Mutating a nanobody against an Acetobacter DUF4422 protein

The target was a DUF4422 domain-containing protein from Acetobacter, possibly a single domain of it: MSLKIYVAGHKKFSPPFDATYVPIIGGMSGYEEKGEVTDFIGDDTGDNISHLNNIFCELTVQYWIWKNDHTSDYVGLNHYRRFFQKKENGTNLFYKYIEGVKVVCEGNEIAAGDDFDFSNVDMIVPVKHHAEPVLQQYARFHVLEDMFLISEQIKKIQPDYVSACDFYFNHCNYFHHTNMIVAKKELFDEYSSWLFSLLMPLAEDKFFVNYDKLQMRVMGFLSERLLSVWILKNRKNLAIEERSYVQIKEL

The starting nanobody, numbered sequentially along its chain: QVQLQESGGGLVQAGGSLRLSCATSTHLSSRYNVAWFRQAPGKEREFVAVLYLQVDFTDYANSVKNRFTISRDNAKNTVYLQMNSLKPEDTAVYYCAAVSTRKYAGSVESYDNWGQGTQVTVSS

Backbone model:
């Protein structure tokens, strides 16, 4: 039983010391000075969308995993500064020894490969990030019209999700932050196929061509909300675990 | 293309209230959002409040939240800023601005359509 968690970065970084974590550079095809990132594999091989990283962000790595990892039983996608925490018996407690004394720590220990148990779980996603109502939260940070565009896209291409999308937009005050997932490969592929069926045609409309540099990352922003819609529709048929994650400050 | 005109500024005592008006030269379509910004002497223009016309959502800077209310009267093509519990630090020129719904409404750089401004002075 094999697990690979791909860690998407845009520059050289230090991945966790665990062979489960596989560093990968998103948007590798667009780098003019590849010497800054030469030690890691890129998302620019095989069937890829590496050239779209400026609007898709880490989703170009998600696409690459979907199309090109055919050997792993389980796969994951993490950001290079965000990692799922070790799961404990309902707590984030762990022990370490300081000068020979066992100390109980409340902590942000990064999960090792062994901490991902799929015997009763199909997919692991981040805990909900609770905020304002979904549309108002999006409008505060992004271009509100993006959410209306994706709603229309769902009606057109994924009509079975319209009820879940309407419920999410009208009744929810959270999203699954960071675009992190660890799942059975077949399920990761099913989710990715669904996600890109919506986002690829929308990207071809080029509605974002006049956005500033931050807002041009729109596909990444939408994906964080689309994951929540997908979970709402599918949670009755899947064992989905929400797990805490840590954010590492860049040093 | 869109003409915006502020009115209602003036001198007011601390703790008092004032209502600003922003009249438009034409009906703003659901393709625009309207915001208030302010600029104190020697400082940059700062966001105060926004009204998302398509969905009737409002949002506010933390410094004015629960004291200021943005609203509209569609029949008069007018957006209002009700300012309560005014403080000396609210002293500024207040600007009304409009932005396309295809731009981020929280950034001053997004706004292409500005009024001339109205002075608000809050005395201690």
């Amino acid at each position: 039983m094999s697990l690979k968690i791909y860690v998407a970065g845009h520059k050289k970084f230090s991945p966790p010391f665990d062979a489960t974590y596989v560093p990968i550079i998103g948007g590798m095809s667009g780098y003019e000075e590849k010497g800054e990132v030469t030690d890691f594999i890129g998302d620019d091989t095989g069937d890829n969308i590496s050239h779209l990283n400026n609007i898709f962000c880490e989703l170009t790595v998600q696409y690459w995993i979907w199309k090109n990892d055919h050997t792993s039983d389980y796969v994951g996608l993490n950001h290079y500064r965000r990692f799922f925490q070790k799961k404990e018996n309902g707590t984030n407690l762990f022990y370490k020894y300081i000068e020979g004394v066992k100390v109980v720590c409340e902590g942000n220990e990064i999960a090792a490969g062994d901490d991902f148990d799929f015997s009763n779980v199909d997919m692991i996603v981040p805990v909900k990030h609770h905020a304002e109502p979904v549309l108002q939260q999006y409008a505060r940070f992004h271009v509100l019209e993006d959410m209306f565009l994706i709603s229309e896209q769902i009606k057109k291409i994924q009509p079975d999700y319209v009820s879940a999308c309407d419920f999410y937009f009208n009744h929810c005050n959270y999203f699954h932050h960071t675009n992190m997932i660890v799942a059975k490969k077949e399920l990761f592929d099913e989710y990715s196929s669904w996600l890109f069926s919506l986002l690829m045609p929308l990207a071809e409309d080029k509605f974002f061509v006049n956005y500033d540099k931050l807002q041009m990352r729109v596909m990444g922003f939408l994906s964080e909300r689309l994951l929540s819609v997908w979970i709402l529709k599918n949670r009755k048929n899947l064992a989905i675990e929400e797990r805490s994650y840590v954010q590492i400050k860049e040093l | 293309q869109v003409q915006l005109q502020e009115s209602g500024g003036g001198l007011v005592q601390a703790g008092g209230s004032l209502r600003l008006s922003c009249a438009t030269s034409t009906h703003l379509s659901s393709r625009y959002n309207v915001a208030w910004f302010r600029q104190a002497p020697g400082k940059e223009r700062e966001f105060v409040a926004v009204l998302y016309l398509q969905v009737d959502f409002t949002d506010y800077a933390n410094s004015v939240k629960n004291r200021f209310t943005i609203s509209r009267d569609n029949a008069k093509n007018t957006v209002y800023l009700q300012m309560n519990s005014l403080k000396p630090e609210d002293t500024a020129v207040y600007y009304c601005a409009a932005v396309s719904t295809r731009k981020y409404a929280g950034s001053v750089e997004s706004y292409d359509n500005w009024g001339q401004g109205t002075q608000v002075t809050v005395s201690s």

All structures were computed rather than measured, as was every verdict on whether a mutation helped, hurt or left binding unchanged.

1. The first mutation was Asp59Asn, in the nanobody's CDR2, where the aspartate formed a salt bridge with the target's Arg140. Predicted binding was essentially unchanged, and the starting design remained the running best. The asparagine hydrogen-bonded to the target's Gln136 and packed against Arg140, while the nanobody's Tyr60 and Thr101 picked up hydrogen bonds to Arg140 and Glu145, respectively. These neutral contacts apparently made up for the salt bridge.

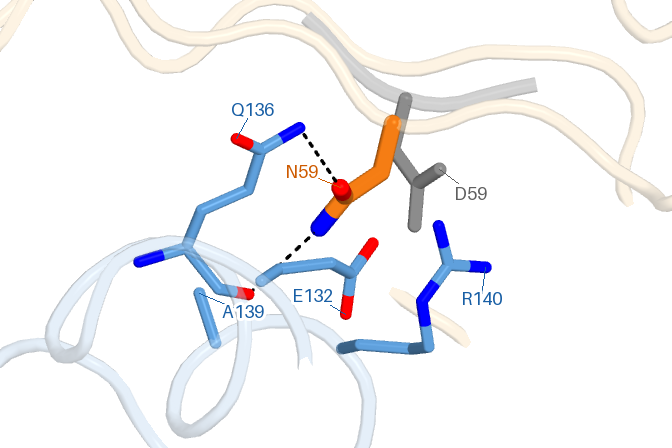
Asp59Asn near the target's Gln136 and Arg140, with the old side chain in gray, the new one in orange and target residues in blue. These views use one predicted model apiece and draw its polar contacts as dashes; the text counts only contacts that most of the models share.

2. This round combined Thr101Ile, Gly106Arg and Val108Ile in CDR3. Thr101 only grazed the target's Val143 and Glu145, and the other two had no steady contact. Predicted binding was stronger, and this became the running best. Ile101 packed on Glu145, Arg106 lay against the target's Arg140 despite their like charges, and Ile108 stayed out of contact. The added packing may explain the gain, though no single mutation can be credited.

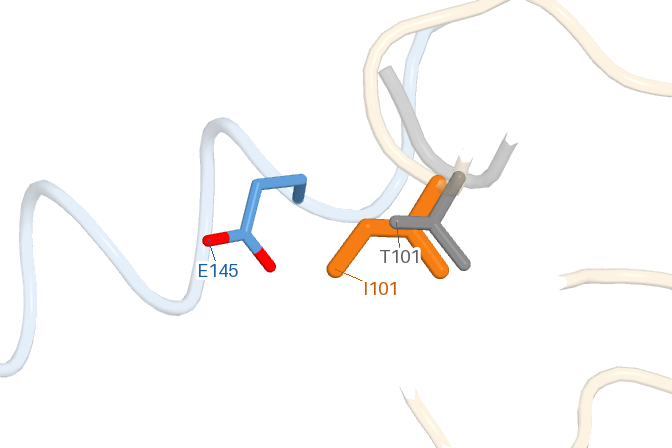
Thr101Ile beside the target's Glu145.

3. Tyr104Thr replaced a CDR3 ring that packed on the target's Arg140, Phe141, His142 and Gln215 and hydrogen-bonded to the Arg140 backbone. The predicted effect was strongly negative, so the tyrosine stayed. Threonine touched His142, Val143 and Gln215 but no longer reached Arg140 or Phe141. In CDR2, Tyr52 also lost its hold on the target's Ala139, and Asp59 its salt bridge. The long aromatic side chain probably served as an anchor that a short one could not replace.

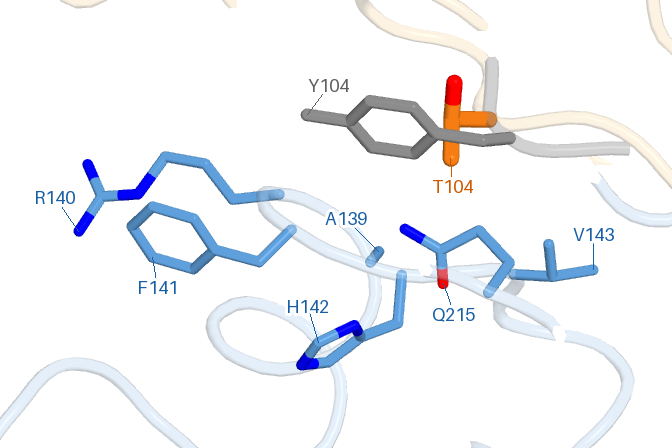
Tyr104Thr among the target's Arg140, Phe141, His142, Val143 and Gln215.

4. Next came Gln54Trp in CDR2, with Ile101Trp and Arg102Val in CDR3. Gln54 had rested on the target's Phe148 and Ile101 on Glu145, while Arg102 brushed Glu145, Tyr211 and their surroundings. By the model, the variant was far less likely to bind, and it was dropped. Trp54 contacted Glu145 and Phe148, and Val102 packed on Glu145 and Tyr211, but Trp101 merely skimmed the target's Asn210. The nanobody's Tyr52 again let go of Ala139. Crowding by the tryptophans or removal of a positive charge near Glu145 could each have been responsible.

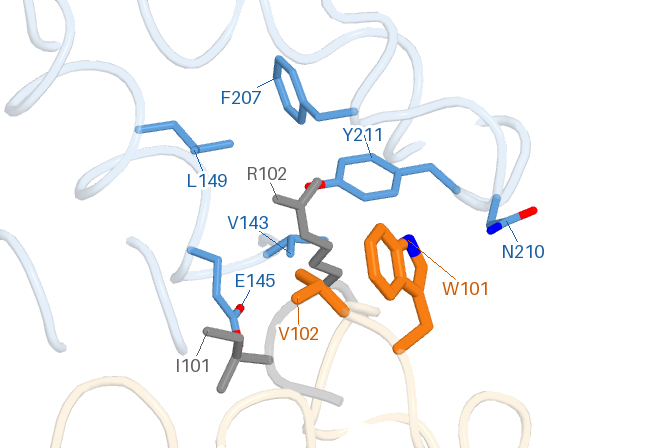
Arg102Val and Ile101Trp, with the target's Glu145, Asn210 and Tyr211.

5. Tyr52Ala in CDR2 was tried with Ile101Ser and Lys103Glu in CDR3. Tyr52 packed on the target's Ala139 and Leu144 and hydrogen-bonded to the Ala139 backbone. Ile101 lay on Glu145, and Lys103 lightly touched the target's Val143 and Asn210. Predicted binding was much weaker, and the running best stood. The model could not place this variant reliably, so its contacts could not be read. Stripping packing from both loops and adding an acid near an acidic stretch of the target were plausible causes.

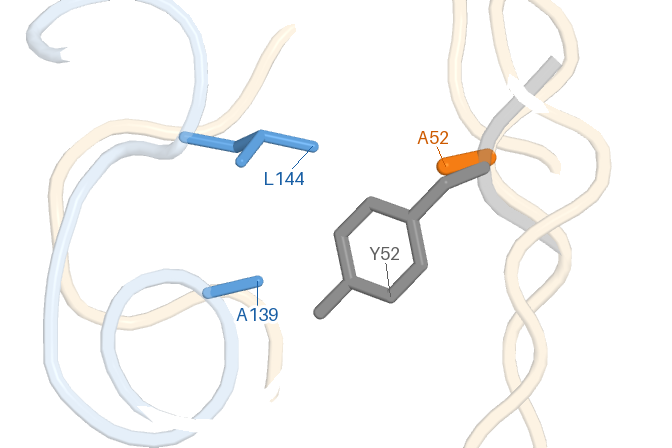
Tyr52Ala near the target's Ala139 and Leu144, with the variant laid onto the earlier design's pose.

6. Tyr52Asn changed only the ring that lay on the target's Ala139 and Leu144. The predicted effect was negative, and the tyrosine was retained. Asparagine made only glancing contact with Leu144. The nanobody's Val55 moved from the target's Phe148 to Leu135, and Arg106 stopped packing on Arg140. A new salt bridge from the nanobody's Arg31 to Glu145 did not make up the difference, which suggested that a small polar group covered this hydrophobic spot poorly.

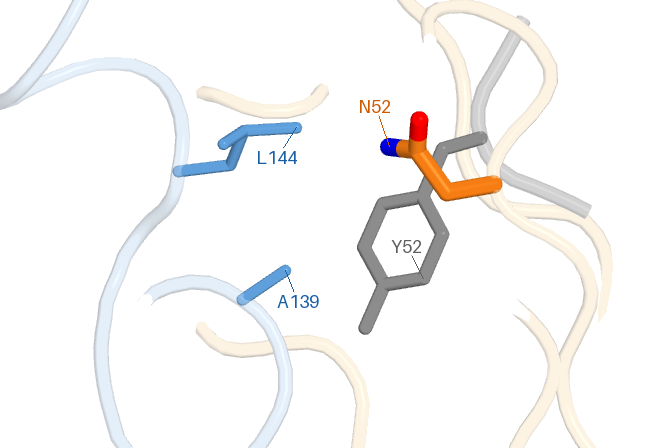
Tyr52Asn beside the target's Ala139 and Leu144.

7. Gln54Arg altered the CDR2 residue that packed on the target's Phe148. The model rated this variant more likely to bind, and it took over as the running best. Arg54 formed a salt bridge with the target's Glu145, and the nanobody's Phe57 gained packing on Leu144. The Tyr52 hydrogen bond to Ala139 and the Asp59 salt bridge to Arg140 both disappeared. Pairing a long, positive side chain with Glu145 was presumably worth more than what was lost.

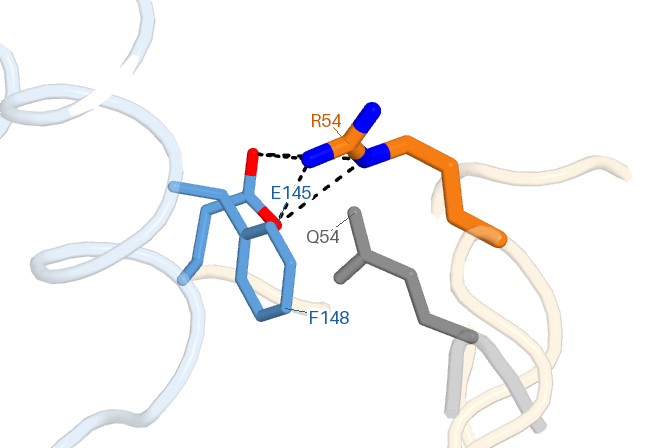
Gln54Arg with the target's Glu145 and Phe148.

8. Tyr52His, Lys103Gln and Ser107Ala went in together. By now Tyr52 packed only on the target's Leu144, Lys103 grazed Val143, and Ser107 in CDR3 made no steady contact. The predicted effect was positive, and all three were carried forward in the new running best. His52 kept a ring against Leu144, Gln103 hydrogen-bonded to the backbone of the target's Asn210, and Ala107 remained off the interface. The new bond may have helped, but these mutations were not tested separately.

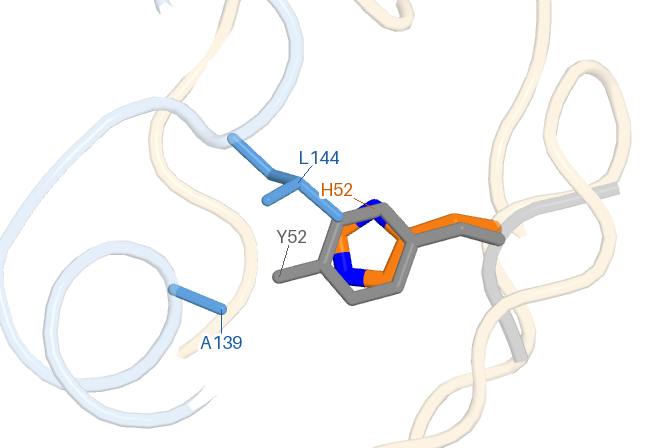
Tyr52His next to the target's Ala139 and Leu144.

9. This round brought Arg54Tyr, Ile101Val and Tyr104Trp. Arg54 and Ile101 both engaged the target's Glu145, by salt bridge and packing respectively, and Tyr104 sat against Arg140, Phe141, His142 and Gln215. Predicted binding weakened, and none was kept. The pose shifted, with Tyr54 on the target's Leu144 and Phe148, and Val101 on Leu144 and hydrogen-bonded to Glu145 through the backbones. Trp104 preserved most of the tyrosine's contacts, but His52 left Leu144 and Phe57 left Leu135. The lost salt bridge and the displaced CDR2 were both possible reasons.

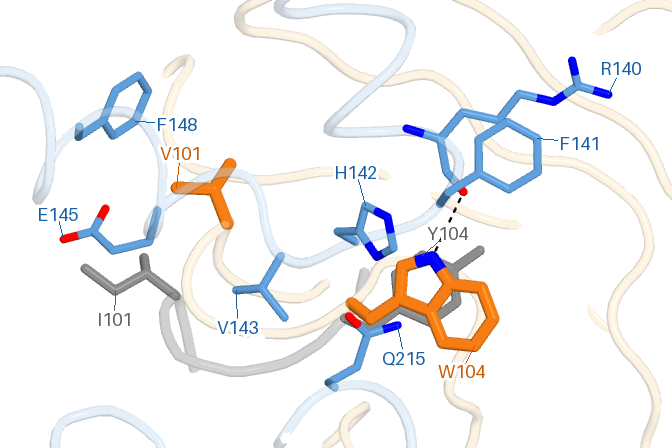
Tyr104Trp and Ile101Val, with the target's Arg140, Phe141, His142, Glu145 and Gln215.

10. Arg54Ser, Thr58Val and Arg106Pro replaced the salt-bridge partner of the target's Glu145, a CDR2 threonine that brushed Gln136, and the arginine lying on Arg140. The variant was much less likely to bind, by the model, and was set aside. Ser54 and Pro106 hardly reached the target, and Val58 made no steady contact. A hydrogen bond that the running best made from Asp59 to the target's Gln136 also vanished. Losing the reach of both arginines probably mattered, and proline may also have constrained CDR3.

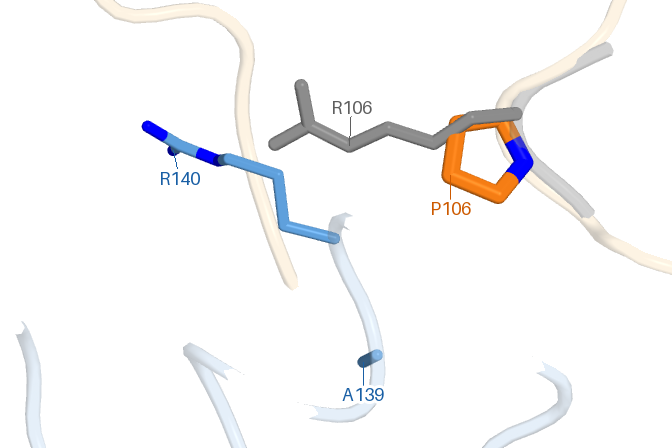
Arg106Pro near the target's Ala139 and Arg140.

11. His52Gln exchanged the ring on the target's Leu144 for a flexible amide. Predicted binding fell sharply, so histidine stayed. Gln52 hydrogen-bonded to the target's Ala139 backbone but did not pack on Leu144. The nanobody's Val55 gained contact with Leu135 and Leu144, while Phe57 lost both and Asp59 lost its bond to Gln136. Together with the asparagine result, this suggested that position 52 needed a ring more than a hydrogen bond.

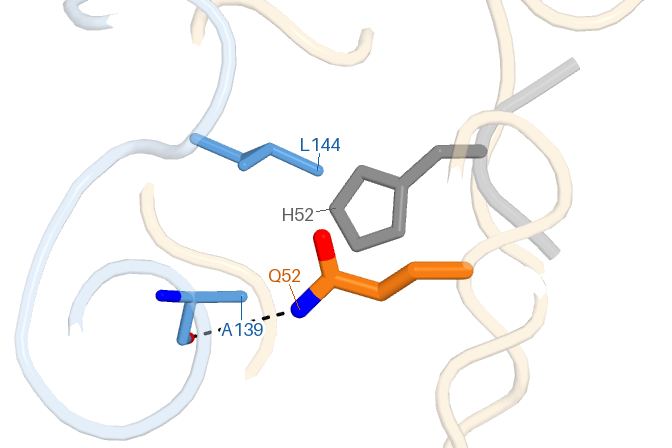
His52Gln with the target's Ala139 and Leu144.

12. Phe57Tyr added a hydroxyl to the CDR2 ring that packed on the target's Leu135, Gln136 and Leu144. The predicted effect was large and negative, and phenylalanine was kept. Tyr57 retained that packing and even hydrogen-bonded to the Gln136 backbone, although Asp59 lost its own bond to Gln136. The contacts did not explain so large a drop, but a hydroxyl may have been costly to bury among leucines.

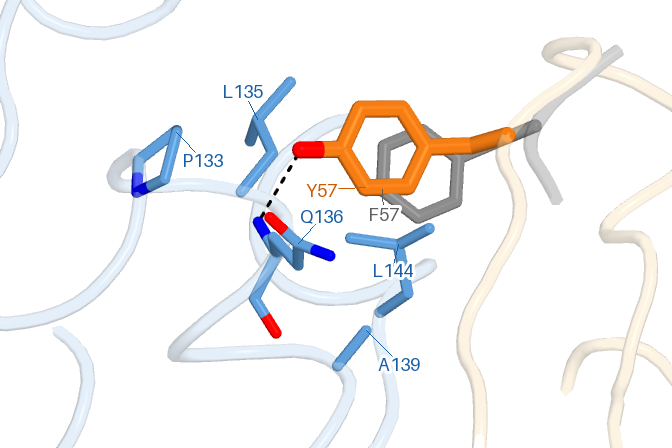
Phe57Tyr among the target's Leu135, Gln136, Ala139 and Leu144.

13. Ile101Met changed the branched CDR3 side chain resting on the target's Glu145. Binding was predicted to be weaker, leaving the running best in place. Methionine packed on the same glutamate, while the bond from the nanobody's Asp59 to Gln136 was again absent and the framework's Lys65 came near the like charge of the target's Arg140. The local contacts offered no clear explanation, though the stiffer isoleucine may have fitted better.

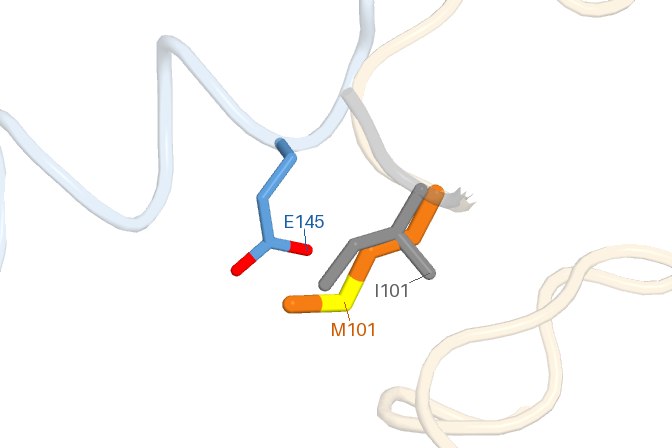
Ile101Met against the target's Glu145.

14. Arg106His replaced the CDR3 arginine that packed on the target's Arg140, positive charge beside positive charge. By the model, binding became far less likely, and the arginine was retained. His106 packed on Arg140 and hydrogen-bonded to its backbone, and Asp59 regained its salt bridge there. However, Asp59 lost its bond to the target's Gln136, and Gln103 its bond to Asn210. Arginines can stack despite their charge, and this pairing may have held the loops in a better position.

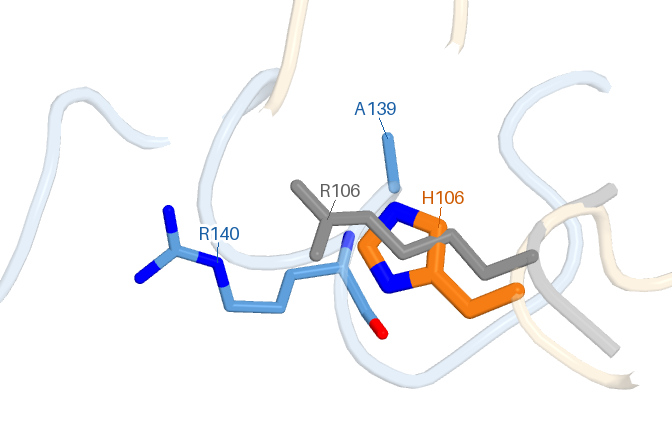
Arg106His beside the target's Ala139 and Arg140.

The best design overall came from round 8 and carried Tyr52His, Gln54Arg, Thr101Ile, Lys103Gln, Gly106Arg, Ser107Ala and Val108Ile. Its predicted binding was much stronger than the starting design's, and its interface was modelled with confidence.

The final sequence: QVQLQESGGGLVQAGGSLRLSCATSTHLSSRYNVAWFRQAPGKEREFVAVLHLRVDFTDYANSVKNRFTISRDNAKNTVYLQMNSLKPEDTAVYYCAAVSIRQYARAIESYDNWGQGTQVTVSS

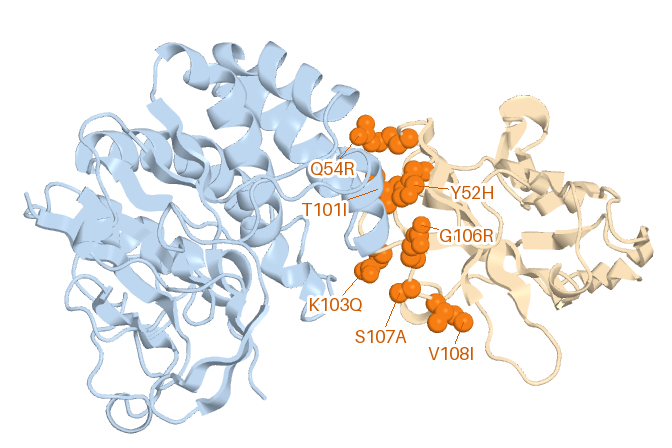
The whole final complex, with the target in pale blue, the nanobody in pale orange and side chains that differ from the start as orange spheres.

On the target's helical hydrophobic patch, the predictions favor a ring at nanobody position 52, histidine or tyrosine, against Leu144, and phenylalanine at 57 across Leu135, Gln136 and Leu144. Val55 covered the target's Phe148 alongside them. In CDR3, they favor tyrosine at 104 against the target's Arg140, Phe141, His142 and Gln215, and arginine at 106 along Arg140.

At the target's Glu145, the predictions favor arginine at nanobody position 54 and isoleucine at 101. In the final model, Arg102 also formed salt bridges with Glu145 and Asp146 and hydrogen-bonded to Tyr211, and Gln103 bonded to the Asn210 backbone, though neither was tested alone. Position 59 accepted aspartate or asparagine in the starting design, and its hydrogen bond to the target's Gln136 seemed more useful than a salt bridge to Arg140.

The predictions argue against amides at 52, a hydroxyl on the ring at 57, methionine at 101, a short side chain at 104 and histidine at 106. An extra hydrogen bond or the removal of a like-charge pair did not by itself improve predicted binding, so each mutation should be judged by what happens across the whole interface.